The target was the flagellar protein FliJ from Novosphingobium sp., with this sequence: MSPERRKLARLQRLARIREVARHQAATRAAEAEDVFARVVALDGQTNALARRYEARGQCRDAHSLRQLDAFVSGLRAMSSETARQIESARSDADARQADLASAERRKTVVEDRARDVHRMLERRPGRTASVGARRSGTVLD

The starting design was an 83-residue minibinder: MTIQELIERSDPESAALFREAVELVEQLKNQSDEDKDMIMKDLTTLAEIASKPDLAPLLRAHVQAVVEHFIKHYKDVANAGNN

Co-folded model of the target and the binder:
């Protein structure tokens, strides 16, 4: 086997390894985006709860209004604490997207090199020594 | 999906909290059927979020905190109703 054929085989194996890495990075990025979307959705639900229960307190006695006010204040405190969590989830999702972009670039580099070597191997025929038939066409014929 | 099916899909700690919240709401005496339905709908929405596979620890902690806050509130409501 020629040195160039061995190099192509090595690059093709590396490209398969890099595809596994790209797929794992893509999975992690999708999972991180899902976490971000779920934290944002839960924070939105927490705020919606606070608004719903606050609106209903207008028709209750004074004792019930104090209990409800404490409940609504607790929900709003949880939502304000979540702002850091949303930023953290966004940052993590951005990091996993950057990892994916890096894995994609590393795979593309190897694939491009494999394509170059393959083209080189397709363009290596020496001058034909055949009589006629092959001068085909050149060389032909 | 029913809240019972969602609870069964949740991690054990969240499932225990949801079950406690559901039982507490069902036993409230001074809440109208409409108010109980609203609370159950809210708990169901939280359970839908919590039941997704591979729930991140941060999200799990947030859901648990909200449900615990529901439980604390409605225990106080139930105690006031028993005066």

The site lay along helices of FliJ. It offered nonpolar side chains such as Val39, Leu42, Leu49, Phe71 and Met78, bordered by the positive charges of Arg38, Arg52 and Arg56 and by polar residues such as Gln67, Thr82 and Gln85. The binder met this surface with its third and fourth helices and the loop between them.

Nothing here was measured in the laboratory: the structures and the effects on binding were all computed predictions. Each round was compared with the parent sequence, meaning the best design up to that point, and substitutions were carried forward only when they improved on it.

## Round 1: I49L

The first substitution, I49L in the binder's third helix, was predicted to be tolerated. Isoleucine had rested against the target's Leu42, and leucine kept that contact while also reaching Ala41 and Gln45. The two isomers are equally large and similarly greasy, which may be why the wider reach brought no clear gain. The parent sequence stayed as it was.

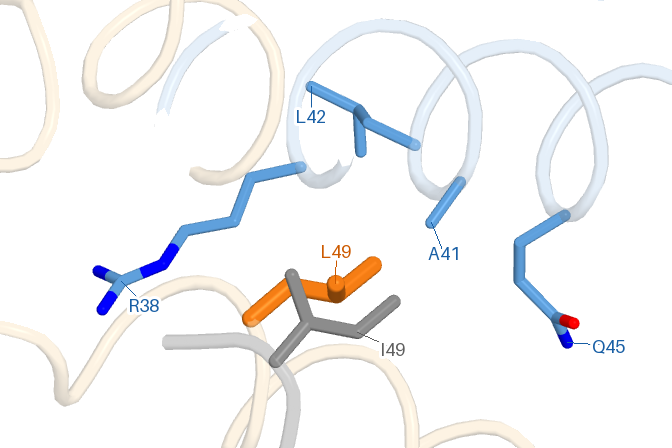
I49L near the target's Arg38, Ala41, Leu42 and Gln45, with the old side chain in gray, the new one in orange and target residues in blue. Throughout, dashed lines are the polar contacts of just the one model drawn; a bond that most other predictions lack is treated as absent in the text.

## Round 2: L58H

With L58H, in the fourth helix, the modelled interaction got weaker. Histidine lay against the target's Gln85, as leucine had, but other contacts loosened, including the hydrogen bond from binder His69 to the backbone of target Phe71. A more polar, rigid ring may have seated this helix less well.

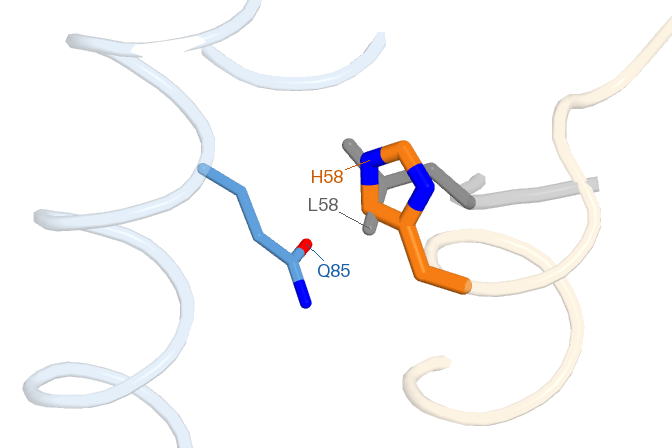
L58H beside the target's Gln85.

## Round 3: V77Y

V77Y was predicted to destabilize the complex. The valine, far along the fourth helix, had only grazed the target's Gln67. The tyrosine variant could not be placed reliably on the target, so crowding by the larger ring remained only a guess.

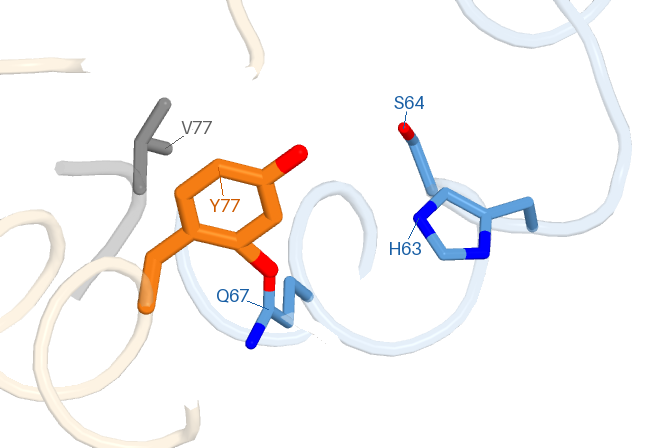
V77Y with the target's His63, Ser64 and Gln67.

## Round 4: A56K

A56K, in the loop, left predicted binding essentially unchanged. Alanine had hardly reached the target's Val35, whereas lysine's long hydrocarbon stem lay against it. Meanwhile binder Met38 lost its packing on target Tyr53, and binder His62 its packing on target Thr82, perhaps cancelling the gain.

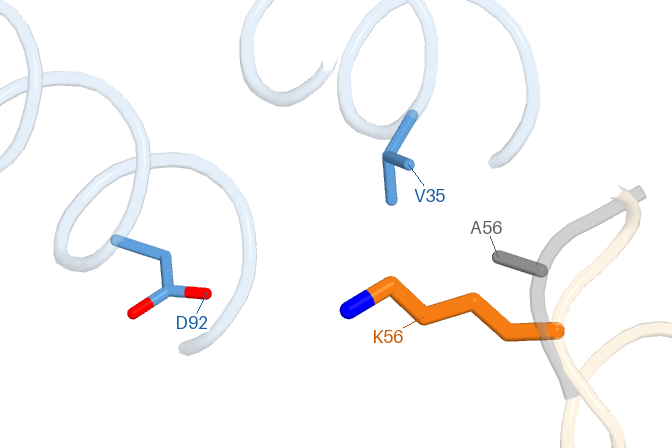
A56K with the target's Val35 and Asp92.

## Round 5: L58D

The L58D variant was expected to be a weaker binder. Leucine's contact with the target's Gln85 could not be compared with a new one, because no dependable arrangement of the complex emerged. Aspartate is short, charged and costly to shield from water; taken with the histidine result, this suggested that the position preferred a nonpolar side chain.

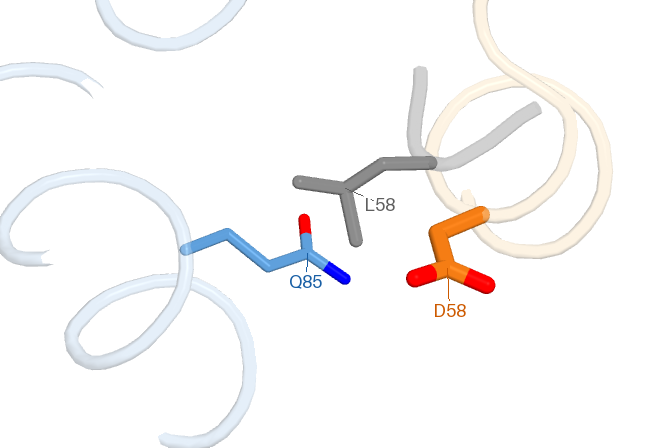
L58D beside the target's Gln85.

## Round 6: D42L/K52E/A65G

The combination D42L/K52E/A65G was predicted to be damaging. In the third helix, binder Asp42 had formed a salt bridge with the target's Arg52, hydrogen-bonded to its Tyr53 and leaned on its Leu49. Binder Lys52 had lain against target Arg38, and binder Ala65 had brushed target Met78. Leucine cannot make aspartate's polar bonds, and glycine tends to loosen helices, but the variant's placement was uncertain and no single substitution could be blamed.

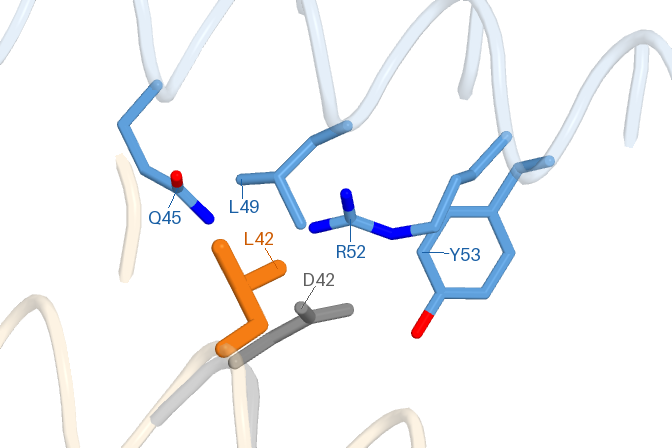
D42L, with the variant laid onto the parent's pose, near the target's Gln45, Leu49, Arg52 and Tyr53.

## Round 7: D35G/D42Y/H62Y

For D35G/D42Y/H62Y, the modelled interaction got much weaker. These substitutions removed the acids that had paired with the target's Arg56 and Arg52, along with the histidine that had touched its Leu42 and hydrogen-bonded to its Thr82. No trustworthy pose was found. Lost polar bonds and the bulk of the tyrosines were both plausible causes, and they could not be separated.

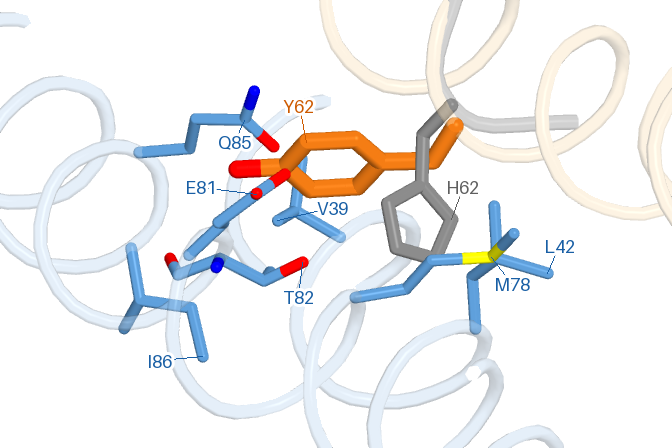
H62Y, with the variant laid onto the parent's pose, among target residues including Leu42, Met78, Thr82 and Gln85.

## Round 8: D76E

D76E, late in the fourth helix, was predicted to be tolerated. A backbone hydrogen bond with the target's Gln67 survived, as one might expect when only the side chain grows longer. Elsewhere, binder Leu46 gained packing on target Leu49 while binder His62 lost packing on target Thr82. The parent sequence was retained.

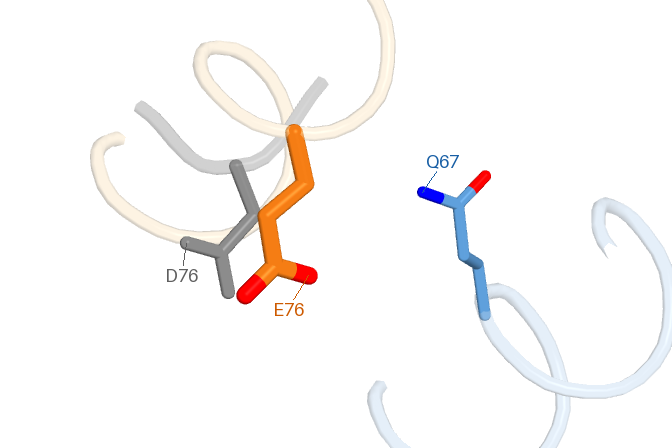
D76E beside the target's Gln67.

## Round 9: L55D

Back in the loop, L55D made no clear difference to the modelled interaction. Leucine and aspartate alike only skimmed the target's Arg38, so the new negative charge formed no salt bridge. Binder Lys52 slipped off that arginine without evident cost. An opposite charge nearby was apparently not enough to help.

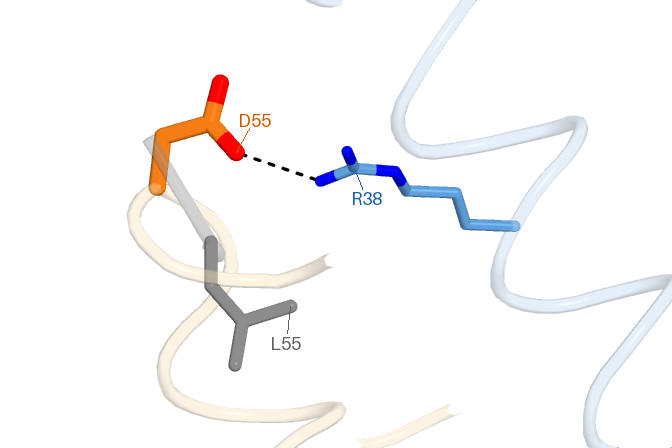
L55D beside the target's Arg38.

## Round 10: H73N

H73N was predicted to destabilize the complex. In the fourth helix, the histidine ring had lain against the target's Gln67 and Phe71. Asparagine can still form hydrogen bonds but offers less flat surface to an aromatic neighbour. That was a possible explanation, though the variant's position on the target was too uncertain to confirm it.

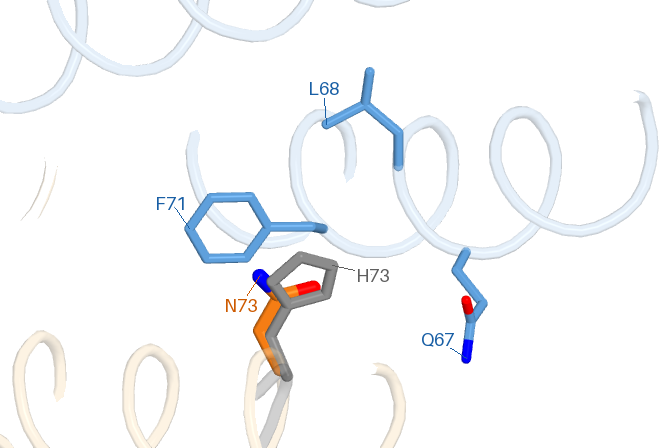
H73N, with the variant laid onto the parent's pose, near the target's Gln67, Leu68 and Phe71.

## Round 11: K52R

The loop variant K52R was expected to bind about as well as the parent sequence. Like lysine, arginine lay against the target's Arg38; it added a hydrogen bond to that residue's backbone, but also brought positive charges close together. The binder shifted, its Glu48 gaining a hydrogen bond to target Gln45 and its Asp35 losing the salt bridge to target Arg56. Gains and losses seemed to balance.

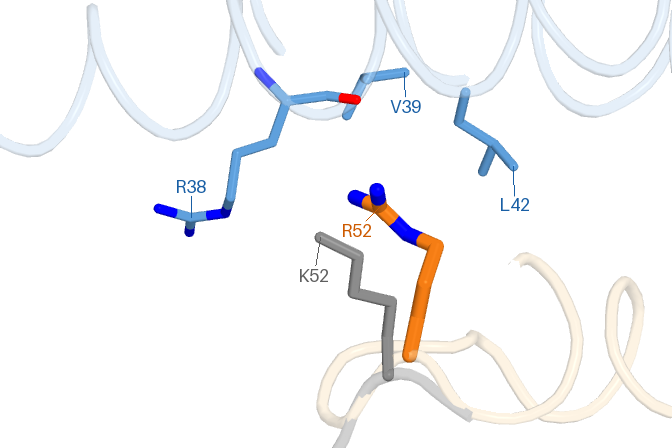
K52R, with the old binder laid onto the new pose, near the target's Arg38, Val39 and Leu42.

## Round 12: V66I

V66I, in the middle of the fourth helix, was predicted to stabilize the complex. Valine had packed against the target's Met78. Isoleucine, one carbon larger, made light contact across Leu42, Thr46, Leu49, Leu75 and Met78 of the target, while binder Ile49 lost its packing on target Leu42. Better filling of this mostly nonpolar patch was a reasonable inference, although such faint contacts did not fully explain the gain. The variant became the parent sequence.

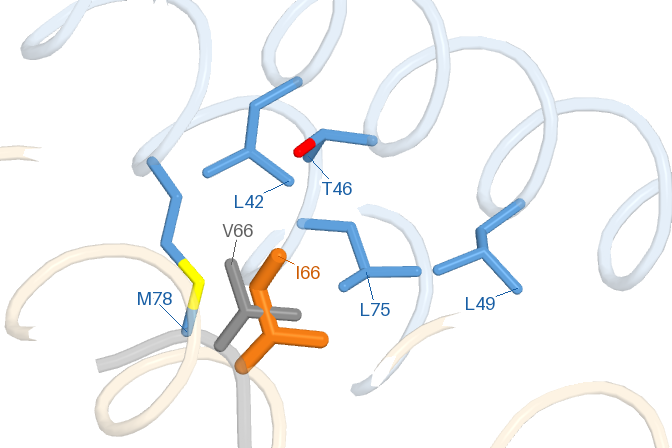
V66I facing the target's Leu42, Thr46, Leu49, Leu75 and Met78.

## Round 13: L58A

On this new background, L58A was expected to give a weaker binder. Leucine had been touching both Val39 and Gln85 of the target; alanine lost the valine and scarcely reached the glutamine. Alongside histidine and aspartate, it suggested that this position needed size as well as nonpolar character.

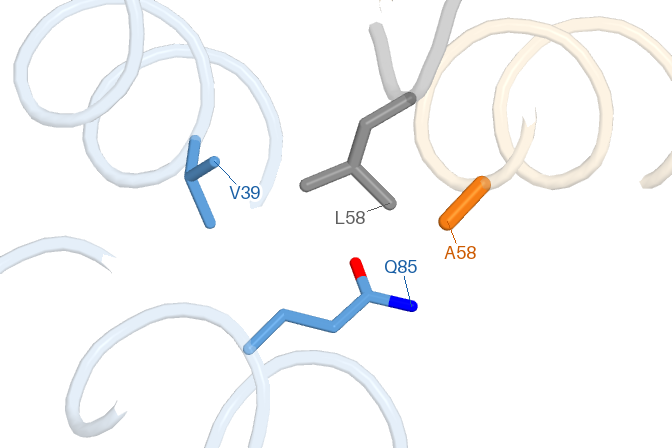
L58A with the target's Val39 and Gln85.

## Round 14: V63T

V63T, also in the fourth helix, was predicted to be tolerated. Threonine has valine's shape with a hydroxyl in place of a methyl, and it touched the target's Leu42 more lightly. New contacts from binder Leu46 to target Gln45, and from binder Ile49 to target Arg38 and Ala41, may have compensated. The substitution was not kept.

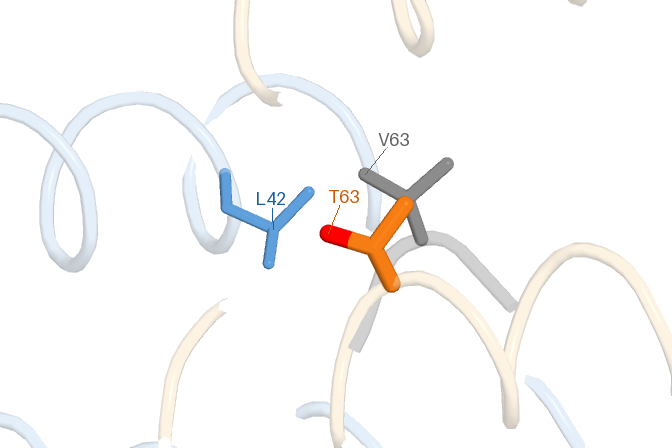
V63T beside the target's Leu42.

## Round 15: D35E/D54T/L59F

With D35E/D54T/L59F, the modelled interaction got weaker. Despite keeping the charge, glutamate did not preserve Asp35's salt bridge to the target's Arg56. Binder position 54, in the loop, remained peripheral. Phenylalanine at 59 kept leucine's contacts with the target's Val39 and Leu42 but lost Arg38, and nearby binder His62 lost its hydrogen bond to target Thr82. Any of these might have mattered, since the substitutions came together.

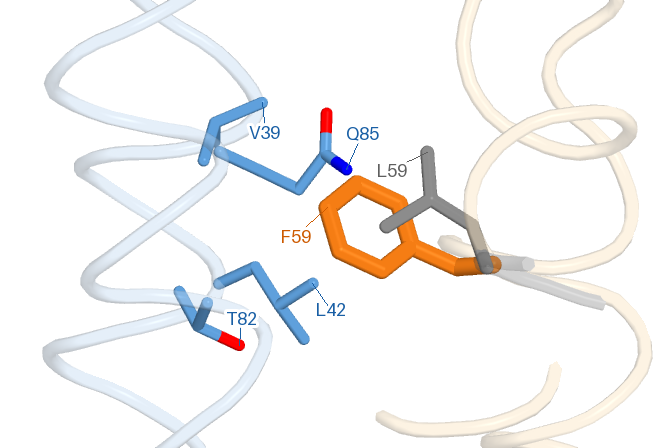
L59F, with the old binder laid onto the new pose, near the target's Val39, Leu42, Thr82 and Gln85.

## Round 16: D42K

D42K was predicted to be severely damaging. The aspartate had engaged the target's Leu49, Arg52 and Tyr53, and the lysine variant found no convincing placement. Reversing the charge next to Arg52 would turn attraction into repulsion, which was a likely reason for so large an effect.

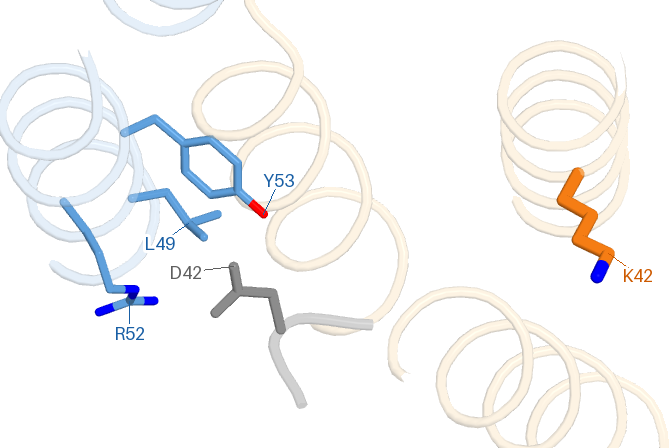
D42K, with the variant laid onto the parent's pose, near the target's Leu49, Arg52 and Tyr53.

## Round 17: Y74L

The Y74L variant, altered in the fourth helix, was expected to be a stronger binder. Tyrosine had only brushed the target's Tyr53, and leucine made no lasting contact at all, so any benefit was probably indirect. Removing the ring may have let the helices settle differently: binder Glu34 gained a salt bridge to target Arg56, binder Ile39 met target Tyr53, and binder Ala80 reached target His63. Y74L joined V66I in the parent sequence.

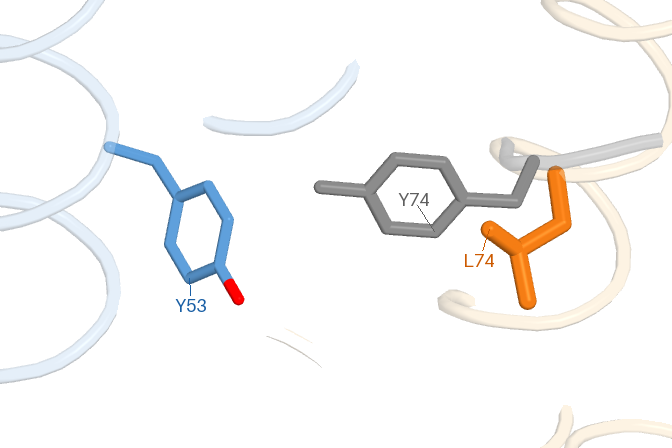
Y74L near the target's Tyr53.

## Round 18: D42M/L55I/F70L

D42M/L55I/F70L was predicted to stabilize the complex greatly. Methionine gave up aspartate's bonds to the target's Arg52 and Tyr53 and lay instead against its Leu42, Gln45 and Thr46. Binder position 55 had no persistent contact before or after. At 70, leucine kept phenylalanine's contact with target Phe71 but let go of target Leu49 and Tyr53.

The whole binder shifted, and its Glu34 and Asp35 now paired with target Arg52. Those acids may have taken over the aspartate's role, leaving flexible methionine to cover a less charged surface. No substitution could be credited alone, especially as leucine and tyrosine at 42 had appeared in unfavorable combinations. All three were carried forward.

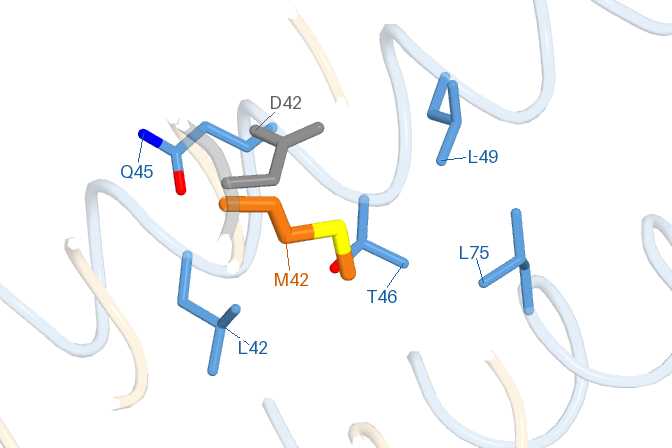
D42M, with the old binder laid onto the new pose, near the target's Leu42, Gln45, Thr46, Leu49 and Leu75.

## Round 19: D76E

Tried on this parent sequence, D76E again left the modelled interaction about the same. Both acids rested against the target's Gln67, so the extra length seemed to offer nothing at this edge of the site. Aspartate stayed.

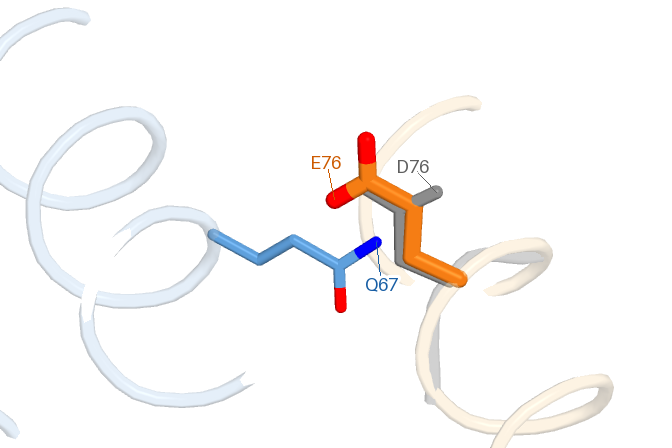
D76E next to the target's Gln67.

## The resulting design

The best design overall came from round 18 and carried D42M/L55I/V66I/F70L/Y74L. It had a confidently modelled interface and was expected to be a far stronger binder than the starting design.

Its sequence was: MTIQELIERSDPESAALFREAVELVEQLKNQSDEDKDMIMKMLTTLAEIASKPDIAPLLRAHVQAIVEHLIKHLKDVANAGNN

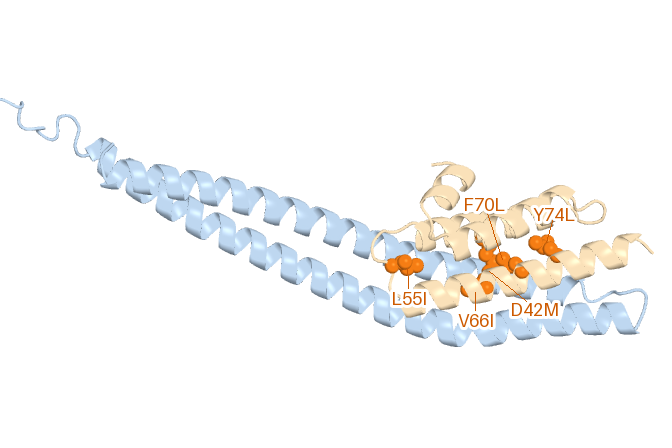
The final complex, with the target in pale blue, the binder in pale orange and the side chains that differ from the start as orange spheres.

The predictions favored a nonpolar centre of medium-sized side chains. Binder Met42, Leu46, Ile49 and Ile66 gathered around the target's Leu42, with Ile66 also covering its Met78, while binder Leu59 met target Val39 and binder Leu70 met target Phe71. Isoleucine at 66 and leucine at 74 were each favored on their own; methionine at 42 and leucine at 70 were supported only as part of a combination.

Around that centre, the favored design placed acids opposite the target's arginines: binder Glu34 and Asp35 at Arg52, Asp35 also at Arg56, and Glu48 at Arg38. Binder Lys52 paired with target Asp34. Histidines supplied both packing and hydrogen bonds, with binder His62 at target Thr82, His69 at Phe71, and His73 at Tyr53 and Phe71.

In the backgrounds tested, the predictions disfavored lysine at binder position 42 most strongly among single substitutions, and also argued against small or polar replacements for Leu58, asparagine at 73 and tyrosine at 77. Positions 55, 56 and 76 were more forgiving. Overall, the models favored aliphatic side chains on FliJ's nonpolar stripe, histidines along the fourth helix, and negative charges placed close enough to pair with the flanking arginines.